Side-chain edits in an antibody Fv against Arabidopsis At4g17700

The target, from the uncharacterized Arabidopsis thaliana protein At4g17700: MEEYEFLVRVREAGGFDIEHLMDTKPSSCVIGCREFDNNDDYNAHIVLFARMGIHKYNMIQGTNLQLSCVEKYNYRSPRVYSAFYITLIAKDPDACNSLVTFQTRVVEEGFNMTKLSCNIARPKPGPQENAALPRHSVDLEPVDVFYKGSLPEWPPEDAFNDNI

The starting Fv, numbered sequentially along each chain: VH: EVQLVESGGGVVQPGRSLRLSCSASGFRFSEWAMSWVRQAPGKGLEWVAYIKYEGSAKYYADSVKGRFTISRDNSKNTLFLQMDSLRPEDTGVYFCAREKDSEWFDYWGQGTPVTVSS VL: DIQMTQSPSSLSASVGDRVTITCRASQGIYYYLTWYQQTPGKAPKLLIYDASTLETGVPSRFSGSGSGTDYTFTISSLQPEDIATYYCQQYYNLPYTFGQGTKLQIT

Here is the predicted structure of the unmutated complex.
Amino acid sequence: MEEYEFLVRVREAGGFDIEHLMDTKPSSCVIGCREFDNNDDYNAHIVLFARMGIHKYNMIQGTNLQLSCVEKYNYRSPRVYSAFYITLIAKDPDACNSLVTFQTRVVEEGFNMTKLSCNIARPKPGPQENAALPRHSVDLEPVDVFYKGSLPEWPPEDAFNDNI
Amino acid sequence: EVQLVESGGGVVQPGRSLRLSCSASGFRFSEWAMSWVRQAPGKGLEWVAYIKYEGSAKYYADSVKGRFTISRDNSKNTLFLQMDSLRPEDTGVYFCAREKDSEWFDYWGQGTPVTVSS
Amino acid sequence: DIQMTQSPSSLSASVGDRVTITCRASQGIYYYLTWYQQTPGKAPKLLIYDASTLETGVPSRFSGSGSGTDYTFTISSLQPEDIATYYCQQYYNLPYTFGQGTKLQIT
């Protein structure tokens, strides 16, 4: 399968639930799927991005969702950027601590997180939806970069090892 | 600062060839995918060709497929477009643009004019 | 190929006006859309990517929105330096395709 044909299938699936596509992935394609593991050297990086997505959603929607855990993430890491599609569980204190499956896409541009942007942050669409792909992006308003000027302290340099 | 400088354009007769060059500086050229985009006089933009950062994948618009060849020399920070069997409809300004591998064009050169007429 | 239909083809407005340009794709493109500005005699300049994300250094009066097949570009308060032709482009699939352009003039 041509690399771009595979990329289109990933885009058509929305980027979050692509495990069923991975057995057809071309070897040249720089896409990975990971179940989240608390012992993973990347877990602080992914947790930061998950919180960034939840925080952006809360600011736009006026909600108070809190990160409970990260379930999985998919990434595409060509040389000059990485895109992360993170599936997580959020807790809603205003709905009796009910749990919400939540999706966020975070793009890291440049070396050492020079620029971060979050362009998808939403509750996961329900399983009964027959729409081809997600239509519930909450960042349709022009809020570009959440952490443009001040970023939290980052994990140690070896936590960004390119072994992924 | 990021610079992309196209050269090699000119006036040629139909059926002739031209080779365009794009010299890159101010960034790590070997890490970026590159494209050629053209603009006919008074018209809109048309994507022409794409090359992956290490040169392993190339794609072409149907209008140029089989006549144009994109290539790159990462040791010289240079992108090329070999244009064979030129036609009057290939007339336009040719831009090189860098892109995040199958994403958006974040920087464009100033372009080089190509005129194909008898 | 994904056709991009941009409207209007030309537009005149006064300084301070709100300007809106639309771009319709022939199929869903799932936010894989950019907006470019091209001043006469110059190269295109990236303004917006991922349908709504402003490129670094782009003034906040520019914005993008939309979903599925229908996308909108807005200038909230037109400035004299905004005289240009504006293009949308989809990068969902090859070939990359552009809208026909919108020429913006100030009266």

All structures here, and all judgments of whether an edit raises, lowers or preserves binding, are computed rather than measured.

1. The heavy-chain K52G + light-chain Y30V variant is predicted to reduce affinity sharply relative to the starting design, which remains the baseline. Heavy-chain K52 forms a salt bridge with target E3 and a hydrogen bond to the backbone of target S28, while light-chain Y30 rests against target L133. The variant has no reliable modelled pose. Glycine cannot replace lysine's charged side chain, a plausible cause, but the smaller valine may share the blame.

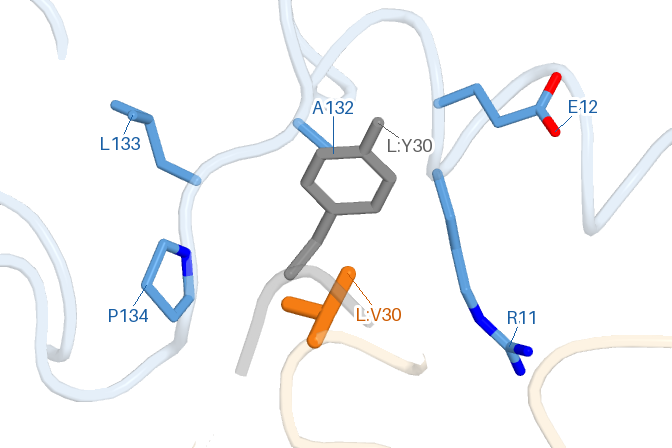
Light-chain Y30V, with the old side chain in gray, the new one in orange, and target R11, E12, A132, L133 and P134 in blue. Only one of the repeated predictions is pictured each time, with dashes for its possible hydrogen bonds; some don't hold up in repeat predictions, and the text doesn't count them.

2. The predicted consequence of heavy-chain K100R + light-chain Y31S is strengthened binding, and this variant becomes the baseline. In CDR-H3, arginine keeps lysine's salt bridge with target E109 and its packing against V80 and Y81. In CDR-L1, serine touches target P134, whereas tyrosine touches L140. Elsewhere, light-chain Y32 gains contact with target R135, though salt bridges to target R11 and R105 disappear. Arginine's broad, flat charged group may suit a site both acidic and aromatic, but neither edit is tested alone.

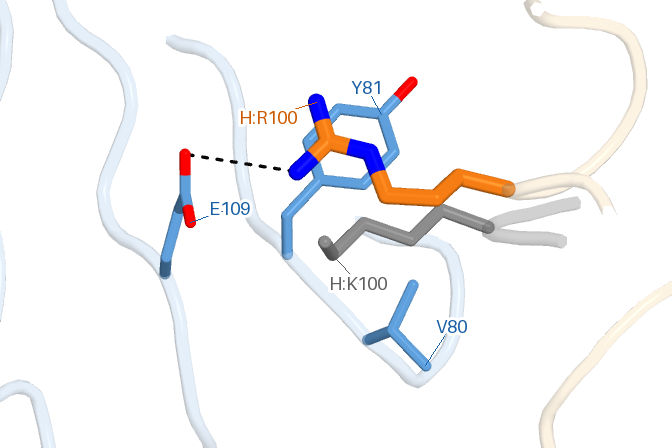
Heavy-chain K100R with target V80, Y81 and E109.

3. Light-chain T56Q makes for an essentially unchanged binder in the prediction and is not kept. In the baseline, this CDR-L2 threonine has no consistent target contact, and the longer glutamine only grazes target K115. Exchanging polar side chains at the rim of the interface appears to matter little here.

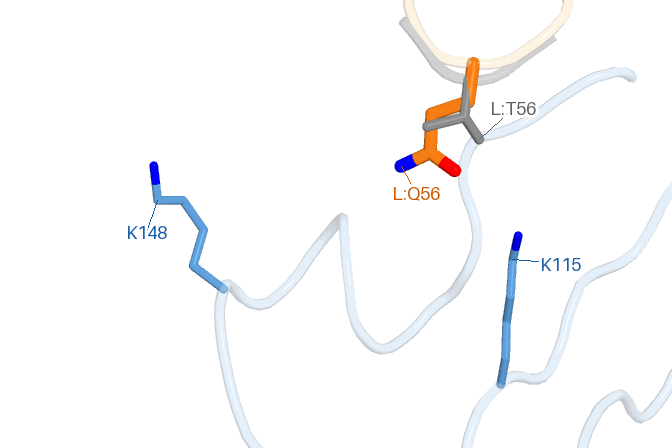
Light-chain T56Q with target K115 and K148.

4. Light-chain D50L is computed to be a strongly affinity-reducing edit, so the baseline stands. There, this CDR-L2 aspartate forms a salt bridge with target R135. With leucine, the Fv cannot be placed with confidence. Leucine branches like aspartate but has no charge, which suggests that this site needs the carboxylate.

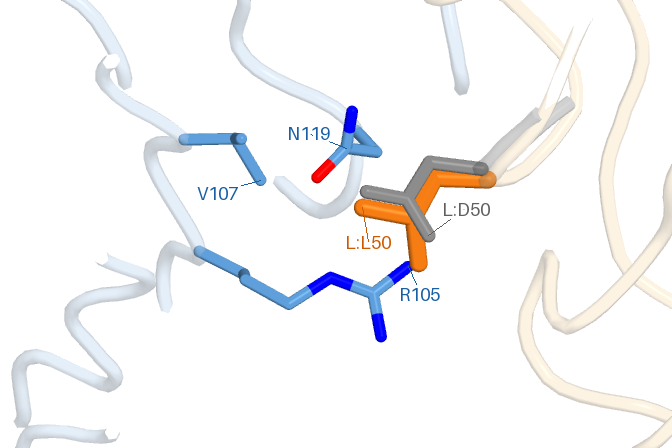
Light-chain D50L with target R105, V107 and N119, the old binder laid onto the new pose.

5. The expected consequence of heavy-chain Y53H + R100K is greatly weakened binding, and both edits are dropped. In the baseline, heavy-chain Y53 in CDR-H2 lies against target R79, and heavy-chain R100 engages target V80, Y81 and E109. No dependable pose emerges for the variant. Histidine offers the target arginine a smaller ring, and lysine undoes part of variant 2, so either or both could be responsible.

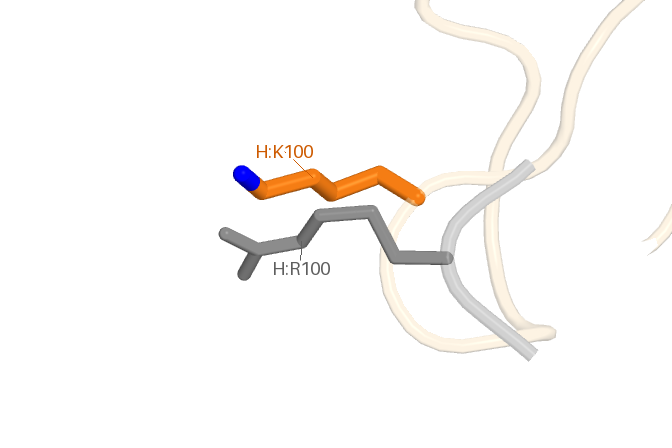
Heavy-chain R100K, the old binder laid onto the new pose, with no target residue near enough to draw.

6. Light-chain L94F makes for a far worse predicted binder and is not carried forward. This CDR-L3 leucine sits against Y4 in a target helix. Phenylalanine is also hydrophobic, but its larger, rigid ring may fit less easily. The variant's pose is too uncertain to confirm any crowding.

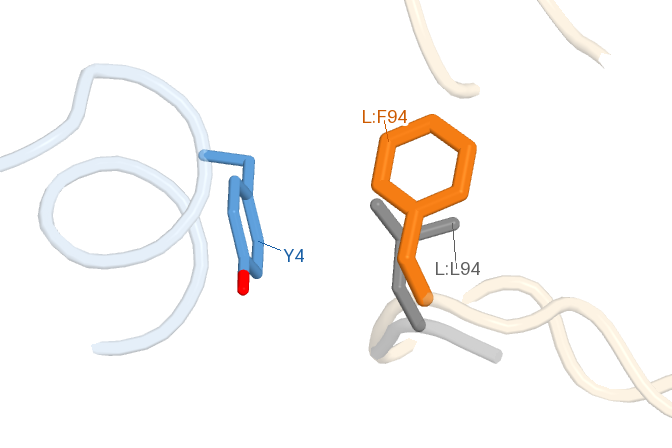
Light-chain L94F with target Y4.

7. Heavy-chain S102Y is modelled as an affinity-enhancing edit and joins the baseline. The CDR-H3 serine contacts target Y4 and makes a backbone hydrogen bond to target R11. Tyrosine keeps both interactions, adds packing against target E3 and L7, and hydrogen-bonds to E3. As the only edit, it earns the credit, probably because its ring covers more of the helix while its hydroxyl reaches a polar partner.

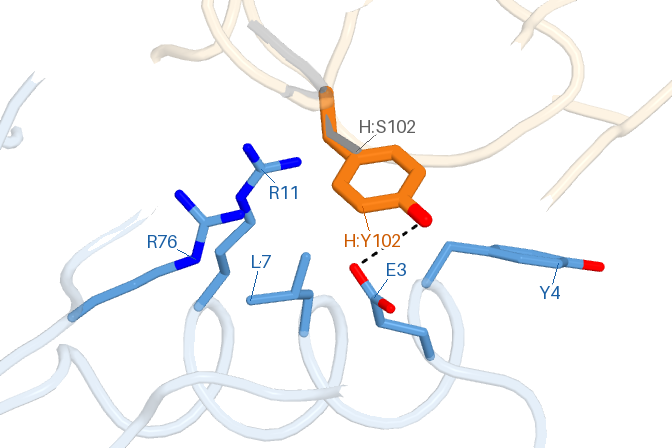
Heavy-chain S102Y with target E3, Y4, L7, R11 and R76.

8. The computed consequence of heavy-chain Y102H + light-chain Y91E is weakened binding, leaving the baseline as it is. Histidine still touches target Y4 and L7 but loses tyrosine's packing and hydrogen bond with E3. Both edited positions keep their backbone hydrogen bonds to target R11. The lost E3 interactions offer an explanation consistent with variant 7, although replacing a CDR-L3 ring with a charge may also cost something.

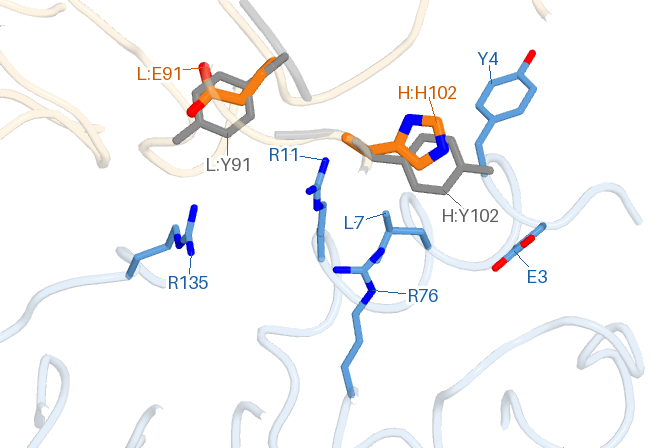
Heavy-chain Y102H + light-chain Y91E with target E3, Y4, L7, R11, R76 and R135.

9. Heavy-chain E31N + light-chain T53L makes for a binder of about the same predicted strength, and neither edit is kept. In CDR-H1, asparagine retains contact with target R79 and adds V80. In CDR-L2, threonine only brushes target H136, whereas leucine rests on L140. Heavy-chain E54 also gains a salt bridge with target R79. Extra contacts evidently need not improve a design.

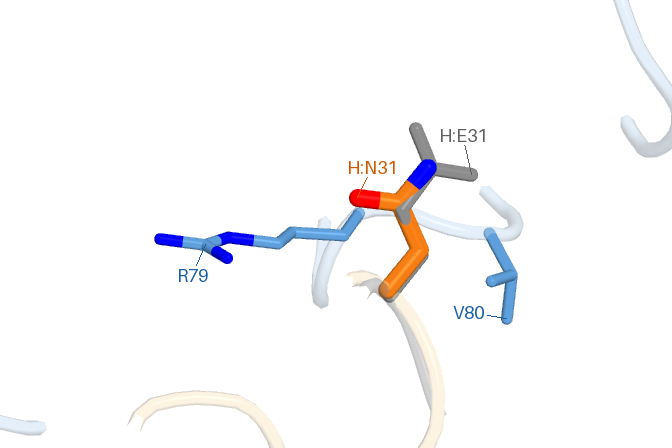
Heavy-chain E31N with target R79 and V80.

10. Light-chain T53F is predicted to be affinity-neutral, so threonine stays. The ring lies against N119 on a target strand, replacing the marginal contact with H136. Together with variant 9, this suggests that the position accepts hydrophobic bulk without rewarding it.

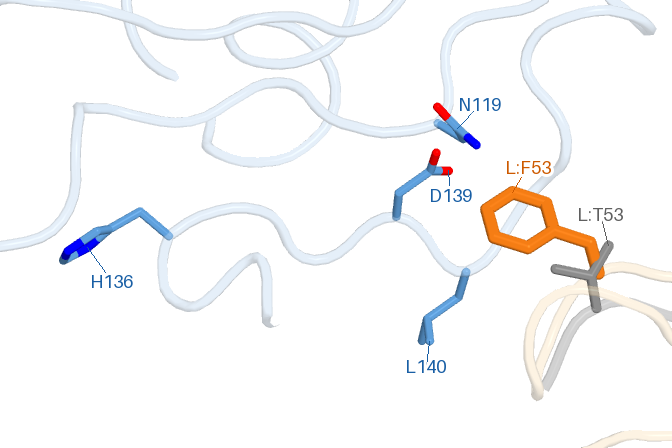
Light-chain T53F with target N119, H136, D139 and L140.

11. The modelled consequence of heavy-chain E103F is much weaker binding, and the baseline keeps glutamate. This CDR-H3 residue lies against target Y81 and hydrogen-bonds to it. The phenylalanine variant yields no trustworthy pose. Its side chain cannot make that bond, and removing a negative charge near several target arginines may add to the penalty.

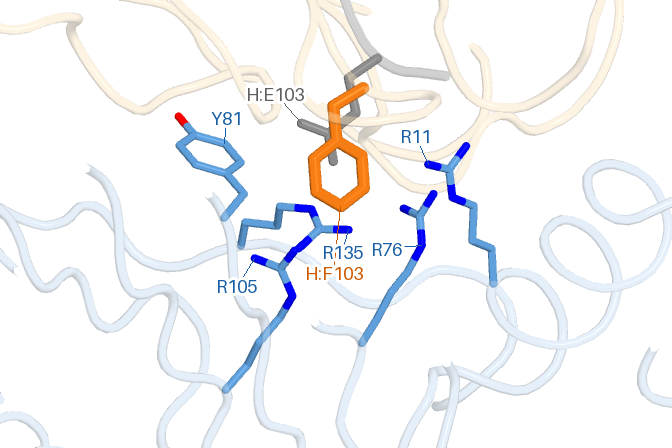
Heavy-chain E103F with target R11, R76, Y81, R105 and R135.

12. Heavy-chain E31D + A57N makes for a better predicted binder, which becomes the baseline. Aspartate keeps glutamate's charge and its contact with target R79 on a shorter side chain. In CDR-H2, alanine has no lasting target contact, and asparagine only just reaches target E3 and S28. These small differences do not explain the gain, and neither edit can be credited alone.

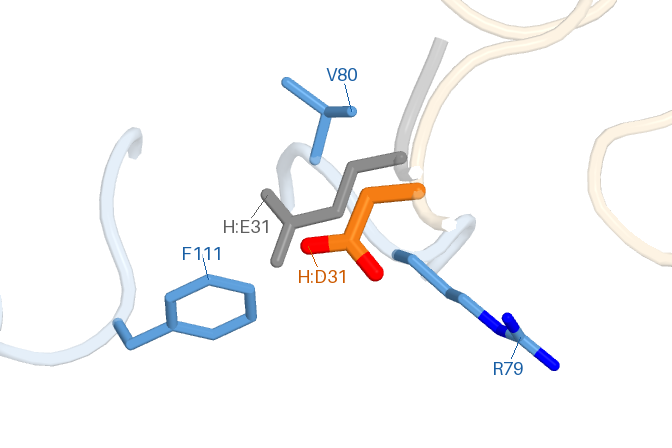
Heavy-chain E31D with target R79, V80 and F111.

13. Heavy-chain Y102K is expected to reduce affinity severely and is discarded. Tyrosine covers target E3, Y4 and L7 and hydrogen-bonds to E3, whereas the lysine variant has no well-defined pose. Lysine could in principle pair with target E3, but a flexible, charged chain seems a poor substitute for a ring on this helix face.

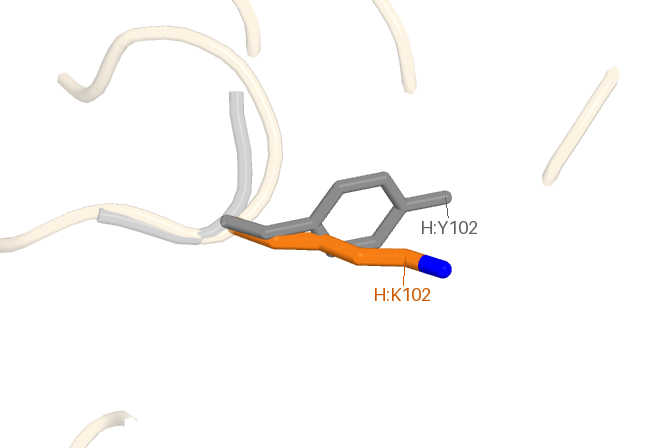
Heavy-chain Y102K, the old binder laid onto the new pose, with no target residue near enough to draw.

14. The predicted consequence of light-chain L94F, now on the current baseline, is slightly weakened binding, so leucine stays. Both side chains contact target Y4. Elsewhere, heavy-chain Y59 loses its packing against target E2, while light-chain Y30 gains contacts with target A131 and A132. The penalty is much milder than in variant 6, suggesting that an edit's cost depends on the surrounding sequence.

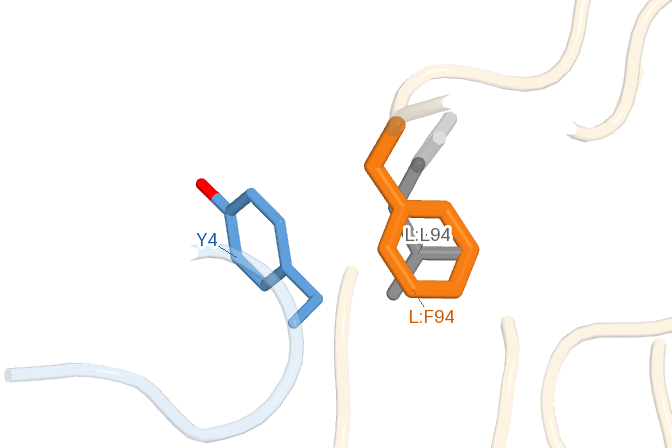
Light-chain L94F beside target Y4.

The best design overall is variant 12, which carries heavy-chain E31D + A57N + K100R + S102Y and light-chain Y31S. It is predicted to bind far better than the starting Fv, and its interface is modelled with confidence.

Its sequence: VH: EVQLVESGGGVVQPGRSLRLSCSASGFRFSDWAMSWVRQAPGKGLEWVAYIKYEGSNKYYADSVKGRFTISRDNSKNTLFLQMDSLRPEDTGVYFCARERDYEWFDYWGQGTPVTVSS VL: DIQMTQSPSSLSASVGDRVTITCRASQGIYSYLTWYQQTPGKAPKLLIYDASTLETGVPSRFSGSGSGTDYTFTISSLQPEDIATYYCQQYYNLPYTFGQGTKLQIT

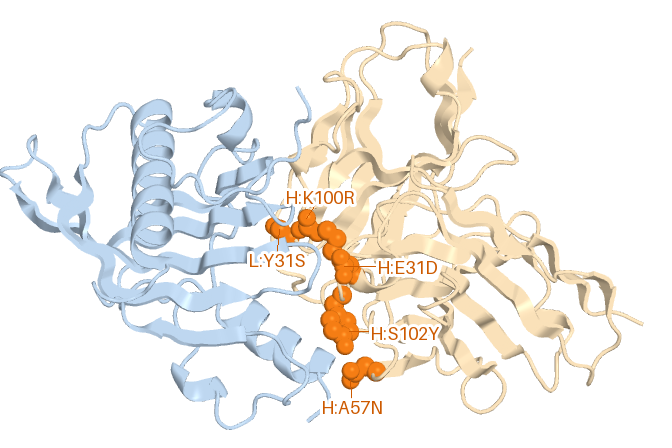
The whole final complex, with the target in pale blue, the binder in pale orange, and side chains that differ from the start as orange spheres.

The predictions favor a binder that covers the target helix from E3 to R11. Tyrosine is the best residue tried at heavy-chain 102, offering both a ring and a hydrogen bond. Around it, heavy-chain K52 pairs with target E3, light-chain Y92 meets target V8 and R11, and light-chain L94 rests on target Y4.

Along target R76 to Y81, the favored design places heavy-chain D31 and Y53 against target R79, heavy-chain D101 against target R76, and heavy-chain E103 against target Y81. Complementary charges complete the interface, with heavy-chain R100 facing target E109 and light-chain D50 facing target R135. The preferences at heavy-chain 31, 52, 53, 57 and 100 and light-chain 31 rest on paired edits, and heavy-chain D101 and light-chain Y92 are never varied.

The predictions argue against hydrophobic replacements for the acids at light-chain 50 and heavy-chain 103, against lysine at heavy-chain 102, and against phenylalanine at light-chain 94. The larger side chains tried at light-chain 53 and 56 are tolerated but bring no expected gain in binding.